Substitutions in a minibinder against a Micrococcales LAGLIDADG domain

The binder covered an exposed β-strand, the loops around it and part of a nearby helix on its target, a homing endonuclease LAGLIDADG domain-containing protein from Micrococcales. This surface combined arginine and threonine side chains with a small hydrophobic patch. All structures and outcomes were computed rather than measured, with changes in binding inferred from how a structure prediction model rated each interface.

Target sequence: MLLDPQVPAISYLLGLLQTDGSHHGSLDGKGKVSIELAVRDLAVLQALQPHVPCYSSLRLRTRETNFSSASSTATLAFFNQSVRRELSTLGLPPGRKARTTAPVDQSLVSSRDYLRGLLDGDGSVGITARGYPFVSFITASEAMARHVESEIERVTGARRRCGRNTRDAVFNVMVANEPAAMLAAYCWSEQDISIPRKRASASQVAGWRPPPGRRFGAPRKLWTDAEDAVLHSGSVESVARLLNRTERSVAMRRWRAARALPTVDTGPSPETDYDQMT

Starting binder, 73 residues: MEELYERLEREIRQLLRDRGLDADVDVNMERSSSGRLEVEVDIEVRDPVDADVLAEVAEEIERFIEEVMRARA

Backbone model:
Amino acid sequence: MLLDPQVPAISYLLGLLQTDGSHHGSLDGKGKVSIELAVRDLAVLQALQPHVPCYSSLRLRTRETNFSSASSTATLAFFNQSVRRELSTLGLPPGRKARTTAPVDQSLVSSRDYLRGLLDGDGSVGITARGYPFVSFITASEAMARHVESEIERVTGARRRCGRNTRDAVFNVMVANEPAAMLAAYCWSEQDISIPRKRASASQVAGWRPPPGRRFGAPRKLWTDAEDAVLHSGSVESVARLLNRTERSVAMRRWRAARALPTVDTGPSPETDYDQMT
Amino acid sequence: MEELYERLEREIRQLLRDRGLDADVDVNMERSSSGRLEVEVDIEVRDPVDADVLAEVAEEIERFIEEVMRARA
């Protein structure tokens, strides 16, 4: 087998191909696998090119059409029939439909590098204008949405379950605040092949700290050692009454304490007030 | 249209030579059904080149195409 999916660069490539890639042409004939990115992101394609186990081309295209400003893209492409057949068996067949894309068998890949490829491709990472850190992933595939949710739970402990939105028929899997910081730190490091601008945003998210004593939108009370001492003394309802806090505040504090997160109540999670375009 | 094509190709090849880049260049110019001129430049670089240099080349080509299109508008 020419592709070794266990190699970190290949695991990442598979994730990126399943999100931003295309596979055209019959496996019995001429065909092409390609990834096209804005030219600002071409460095990741250059980093991937030596890992492709066949001839590959890297092309720049500058176009001006439809009265828009001229713009440029970069495309990494490869054509080898054996590699294309291997990709098909790994979950990238020709003519793949977005709704039916399934995650690569996790026993075959580095799950961390594969997840980074998915997030670089169809994900977004950053801090909203209101100061909320986030990581999100948009997909038409339910199987892929469930996979990313499972990975978020495995890495951060945060349980997410989203439904297919009715307007666009896609899933938007998102975490915010401490889980977003944890996920960003897990997926992106300086030594990994990744899209540099997303790695920079991920570093910013990974370093995010909740403001001391501050609650977005409304004032909040910091948790004290005395309050923490009784946090598990009864039901969420009874502890909330005892401490003069909301049941949500108590439940969230128990969740954070179980995961050894900061004592500051971070308030509401970012919903969809970010301006992600990827 | 032949003069614009030749001018674009010549200028782009000169830009690449000035930077010491070995690349294939393909310039395509077509008129849409509305009569608007549409331009596409494809570059395939044969040797490893710093991504920052390639991005600068792309930006220079963008500006040059925009100048050509503005002059013809």

The binder's second strand paired with target Leu60, Thr62 and Glu64 through backbone hydrogen bonds, while its second helix lay alongside, reaching from target Leu42 to Ser72. Each round altered the incumbent, meaning the best design so far, and was compared with it. Substitutions always refer to the binder.

1. The first round combined R36L and L54I. Strand residue Arg36 had formed a salt bridge with target Glu64 and touched Asn66 and Phe67; helical Leu54 had rested against target Leu42 and Leu60. The variant came out behind in the prediction. Ile54 kept its partners, while Leu36 met target Thr65 and Phe67. New backbone bonds to target Asn66 apparently did not offset the lost salt bridge and looser contacts along the binder's helix.

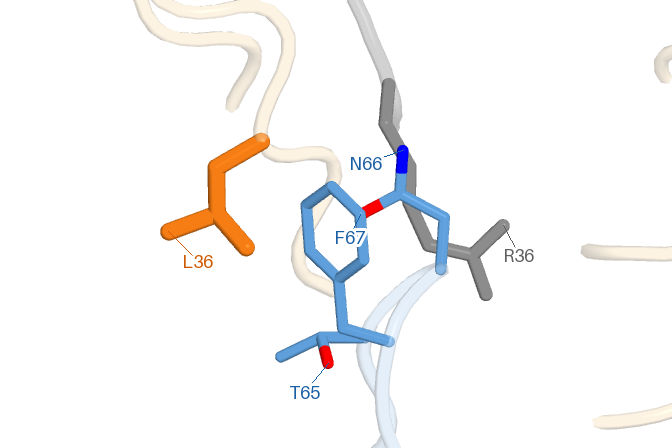
R36L near target Thr65, Asn66 and Phe67, with the old binder laid onto the new pose (old side chain gray, new orange, target residues blue). Here and below, any dashes link polar atoms that lie close in one sampled model; the text goes by what most predictions agree on, which may be fewer bonds.

2. E40K and V41D changed neighbors on the pairing strand. Glu40 had formed salt bridges with target Arg61 and Arg63, and Val41 had bonded to the backbone of target Thr62. Binding was predicted to weaken sharply, and the model could not place the binder reliably. Lysine would face like charges and aspartate is a poor strand former, so either could have been responsible.

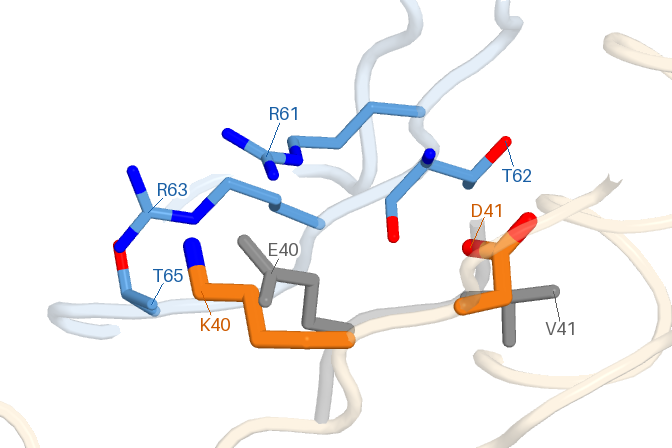
E40K and V41D laid onto the earlier pose, with target Arg61, Thr62, Arg63 and Thr65.

3. V41L was paired with E44D, further along the strand, where Glu44 had hydrogen-bonded to target Tyr55 and touched Arg59. This design underperformed badly in silico. Leu41 retained valine's backbone bond, and Asp44 formed a salt bridge with target Arg59 but lost Tyr55. Aspartate may have been too short, although leucine could also have disturbed the fit.

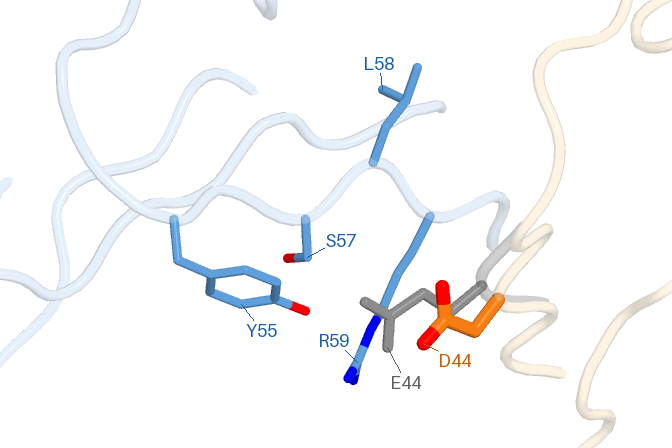
E44D with target Tyr55, Ser57, Leu58 and Arg59.

4. Next came E38I and V49L. Strand residue Glu38 had touched target Thr65, and the backbone of loop residue Val49 had bonded to target Gln46. The pair was expected to reduce affinity. Both contacts survived, and Ile38 also reached target Arg63, but binder Glu40 lost its salt bridge to target Arg61, a plausible source of the decline.

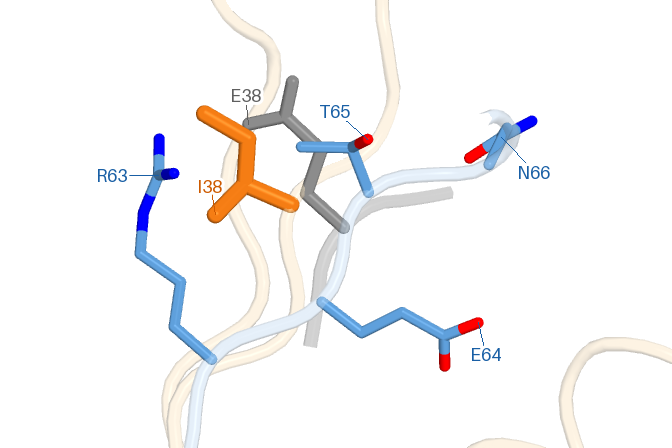
E38I with target Arg63, Glu64, Thr65 and Asn66.

5. I43L and I65V replaced a strand isoleucine paired with the backbone of target Leu60 and a helical one lying against target Thr62 and Glu64. The variant came out ahead in the prediction and became the incumbent. Leu43 kept the backbone bond and added packing against target Leu60, while the smaller Val65 only grazed the target. A better hydrophobic fit or reduced crowding could explain the gain.

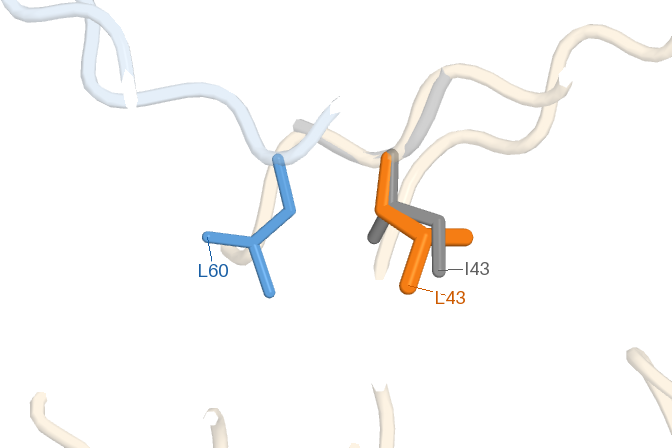
I43L with target Leu60.

6. This round introduced D42E and M69F. Strand residue Asp42 had formed a salt bridge with target Arg61, and helical Met69 had touched target Glu64. Together they were predicted to strengthen binding, and both were carried forward. The longer Glu42 paired with target Arg59, Phe69 spread across target Glu64, Thr65 and Asn66, and binder Leu37 gained backbone bonds to Asn66. The broader coverage probably outweighed the loss of the salt bridge between binder Glu40 and target Arg63.

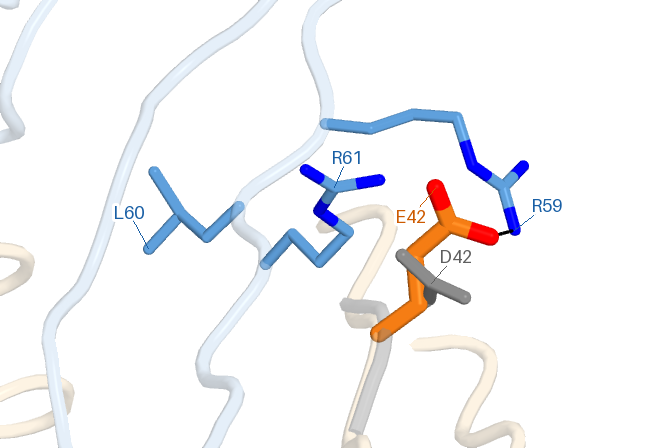
D42E with target Arg59, Leu60 and Arg61.

7. D26E and V41Q followed. Asp26, on the first strand, had only brushed target Arg59, whereas Val41 sat centrally, paired with target Thr62. The variant fell far behind in the prediction. Glu26 made no lasting contact, and Gln41 kept the backbone bond while adding a hydrogen bond and packing with Thr62. These additions did not explain the loss, though binder Glu66 also came close to the like-charged target Glu64.

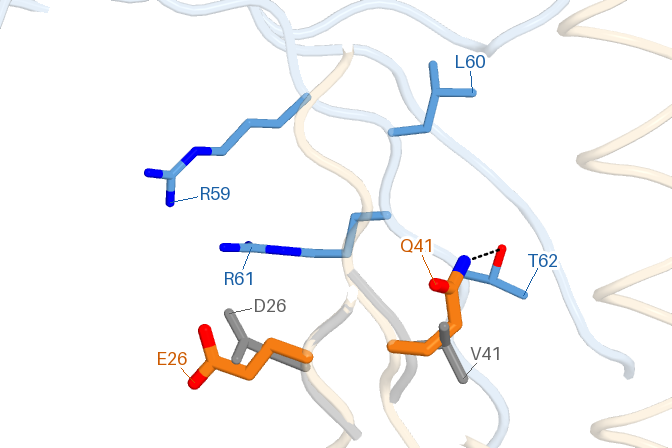
V41Q and D26E with target Arg59, Leu60, Arg61 and Thr62.

8. E38Q and E44P removed acids from the pairing strand. In the incumbent, Glu38 had a salt bridge to target Arg63 and touched Thr65, while Glu44 engaged target Tyr55, Ser57 and Arg59. A large reduction in affinity was predicted. Gln38 made only glancing contact, Pro44 held none, and binder Leu37 lost its bonds to target Asn66. Lost charge pairing and proline's distortion of the strand were both likely contributors.

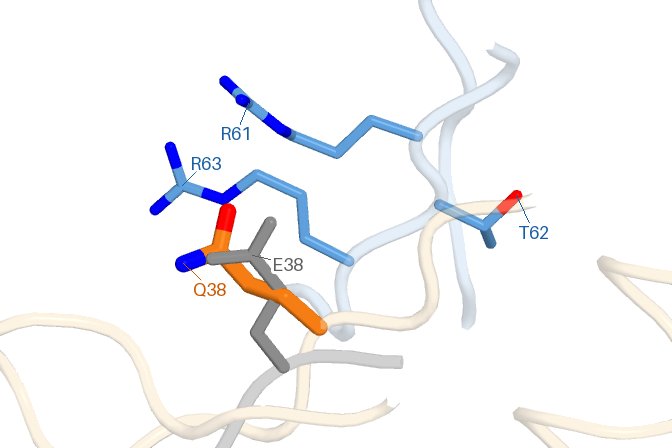
E38Q with target Arg61, Thr62 and Arg63, the old binder laid onto the new pose.

9. E40K was combined with L54F. Glu40 had been paired with target Arg61, and Leu54 had nestled against target Leu42 and Leu60. In silico, the design underperformed by a wide margin. The binder adopted a different pose, with Lys40 against target Arg63 and Thr65, and Phe54 against target Val39, Leu60, Arg61 and Thr62. Charge reversal, the bulky ring or both may have displaced it.

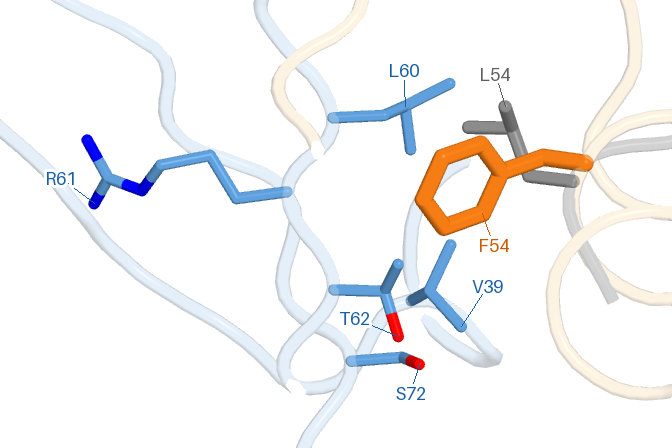
L54F with target Val39, Leu60, Arg61, Thr62 and Ser72, the old binder laid onto the new pose.

10. L37V and A55I altered a strand residue whose backbone bonded to target Asn66 and a helical alanine that scarcely reached target Val39 and Leu42. The variant outperformed the incumbent in silico and replaced it. Val37 kept its bonds, binder Gly35 gained one to Asn66, and Ile55 settled against target Val39 and Arg40, although binder Glu38 lost its salt bridge. Isoleucine probably filled spare room, and valine's preference for strands may also have helped.

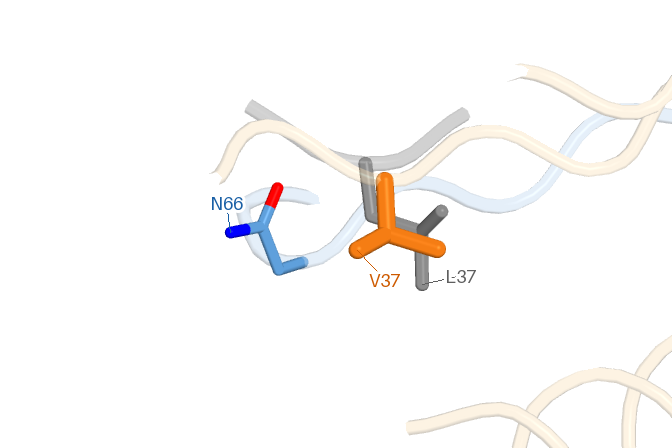
L37V with target Asn66.

11. R31K and A51S involved Arg31, on the first strand and without lasting target contact, and helical Ala51, which lay against target Leu42 and Ala43. Predicted binding was essentially unchanged, so the incumbent stayed. Lys31 remained clear of the target and Ser51 kept alanine's partners, suggesting that another small side chain fitted there. Binder Glu40 lost its salt bridge to target Arg61 without evident cost, which weakened the explanation for round 4.

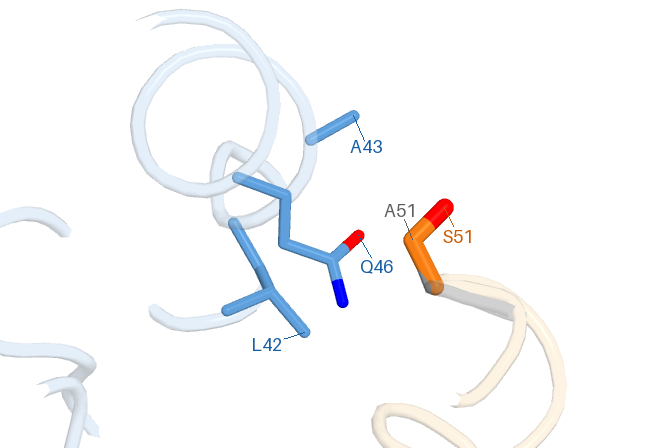
A51S with target Leu42, Ala43 and Gln46.

12. E40P came with E62L. Glu40 had lain against target Arg61 and Arg63; helical Glu62 had touched target Thr62, Ala70 and Ser71 and hydrogen-bonded to Ser72. The pair was expected to reduce affinity severely, and no dependable binding arrangement emerged. Proline fits poorly within a strand and a leucine side chain cannot hydrogen-bond, so both sites may have suffered.

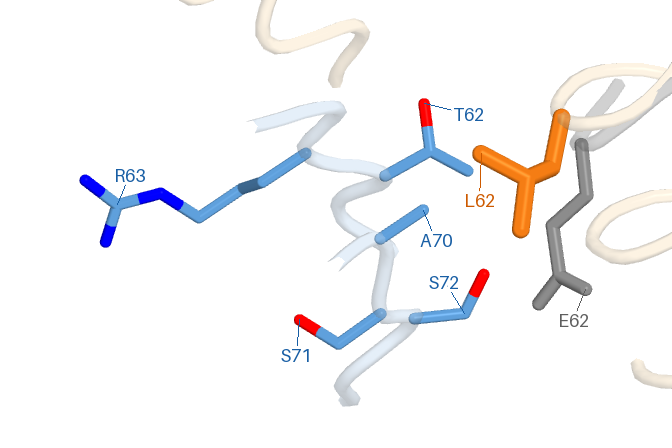
E62L with target Thr62, Arg63, Ala70, Ser71 and Ser72.

13. M29V and R46K changed a first-strand residue and a loop residue, neither in regular contact with the target. The variant came out level in the prediction and was not retained. The new side chains also stayed off the interface, which probably explained the tolerance despite small contact shifts elsewhere.

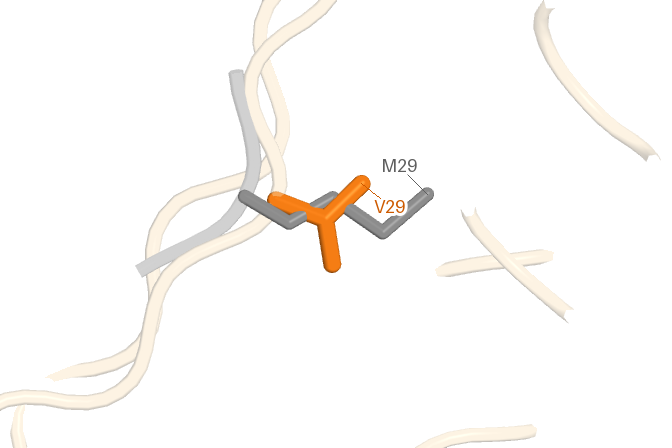
M29V, with no target residue close enough to be drawn.

14. L43Q and V65N put amides in place of strand residue Leu43, paired with target Leu60, and helical Val65, which by then rested against target Thr62. Predicted binding weakened greatly, and the binder's position became uncertain. Polar groups were probably costly where the strand and helix met the target, and may also have unsettled the binder's own core.

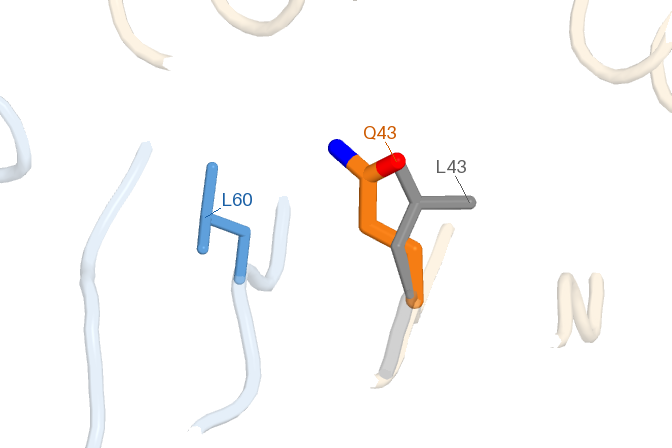
L43Q with target Leu60.

15. V65I and F69L were both helical substitutions. Val65 had touched target Thr62, and Phe69 had covered target Glu64, Thr65 and Asn66. The incumbent stayed ahead in the prediction. Leu69 kept the same partners and Ile65 added target Glu64, but binder Glu62 lost contact with target Ser71 and its bond to the Ser72 backbone. The changed side-chain shapes may have shifted the helix.

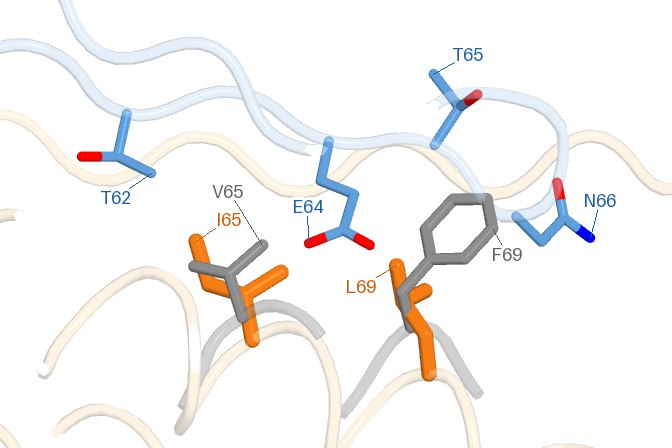
F69L and V65I with target Thr62, Glu64, Thr65 and Asn66.

16. V39A and V45I altered the pairing strand, where Val39 had bonded to the backbone of target Glu64 and Val45 had lightly met target Leu58. The variant was predicted to bind far more weakly. Ala39 kept its bond, and Ile45 paired with target Leu58 and touched Leu60. However, binder Gly35 lost target Asn66, binder Ile55 lost target Arg40, and binder Glu66 approached target Glu64. Alanine may have left the strand poorly supported.

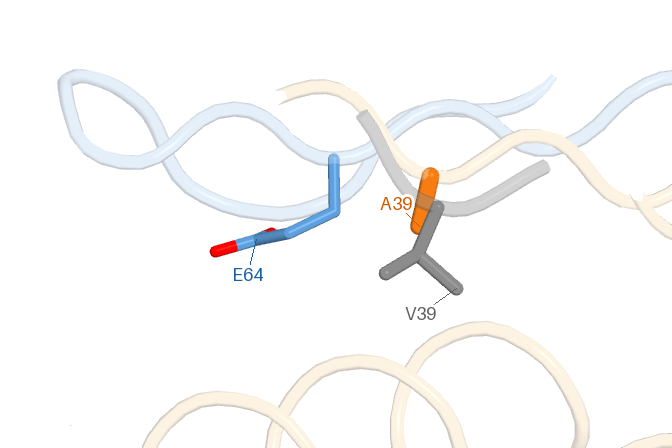
V39A with target Glu64.

17. V41I was combined with E44D. Val41 had paired with target Thr62, and Glu44 had bonded to target Tyr55 and Arg59. The design came out far behind in the prediction. Ile41 kept the backbone bond and Asp44 the salt bridge, but the Tyr55 bond vanished, as did the salt bridge from binder Glu42 to target Arg59. As in round 3, a shorter acid and a larger residue 41 came together, so their effects could not be separated.

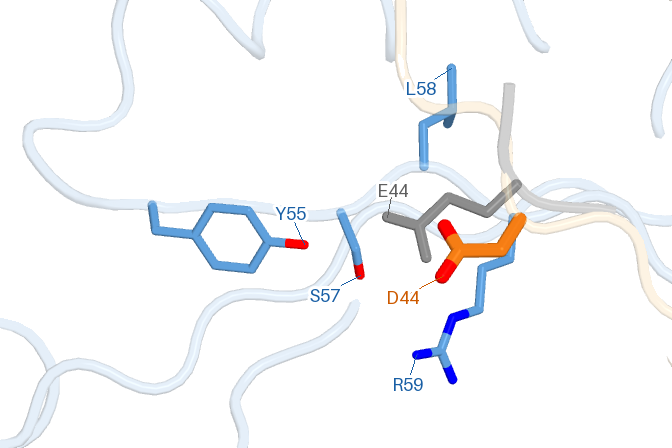
E44D with target Tyr55, Ser57, Leu58 and Arg59.

The best design overall was that of round 10, carrying L37V, D42E, I43L, A55I, I65V and M69F. It far outperformed the starting binder in silico, and its interface was modelled with confidence.

Final binder: MEELYERLEREIRQLLRDRGLDADVDVNMERSSSGRVEVEVELEVRDPVDADVLIEVAEEIERFVEEVFRARA

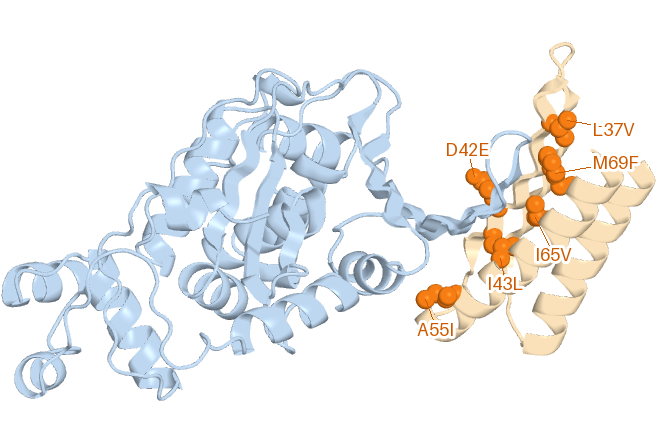
The final complex, with the target pale blue, the binder pale orange and side chains that differ from the start as orange spheres.

Because substitutions came in pairs, individual preferences remained inferences. The predictions favored a continuous binder strand, with Val37, Val39, Val41 and Leu43 pairing with target Asn66, Glu64, Thr62 and Leu60, respectively. Glutamates at binder positions 38, 40, 42 and 44 suited the row of target Arg63, Arg61 and Arg59, with Glu44 long enough to reach target Tyr55.

On the binder's helix, the predictions favored a small residue at 51 and aliphatic ones at 54 and 55, against the patch around target Val39, Leu42 and Leu60. They also favored Glu62 bonding to target Ser72, compact Val65 beside target Thr62, and aromatic Phe69 over target Glu64 to Asn66. Changes to avoid, as far as the predictions went, were lysine at binder position 40, proline in the pairing strand, aspartate at 44, alanine at 39, polar residues at 43 and 65, and replacement of Val41, which accompanied a large predicted loss every time it was tried.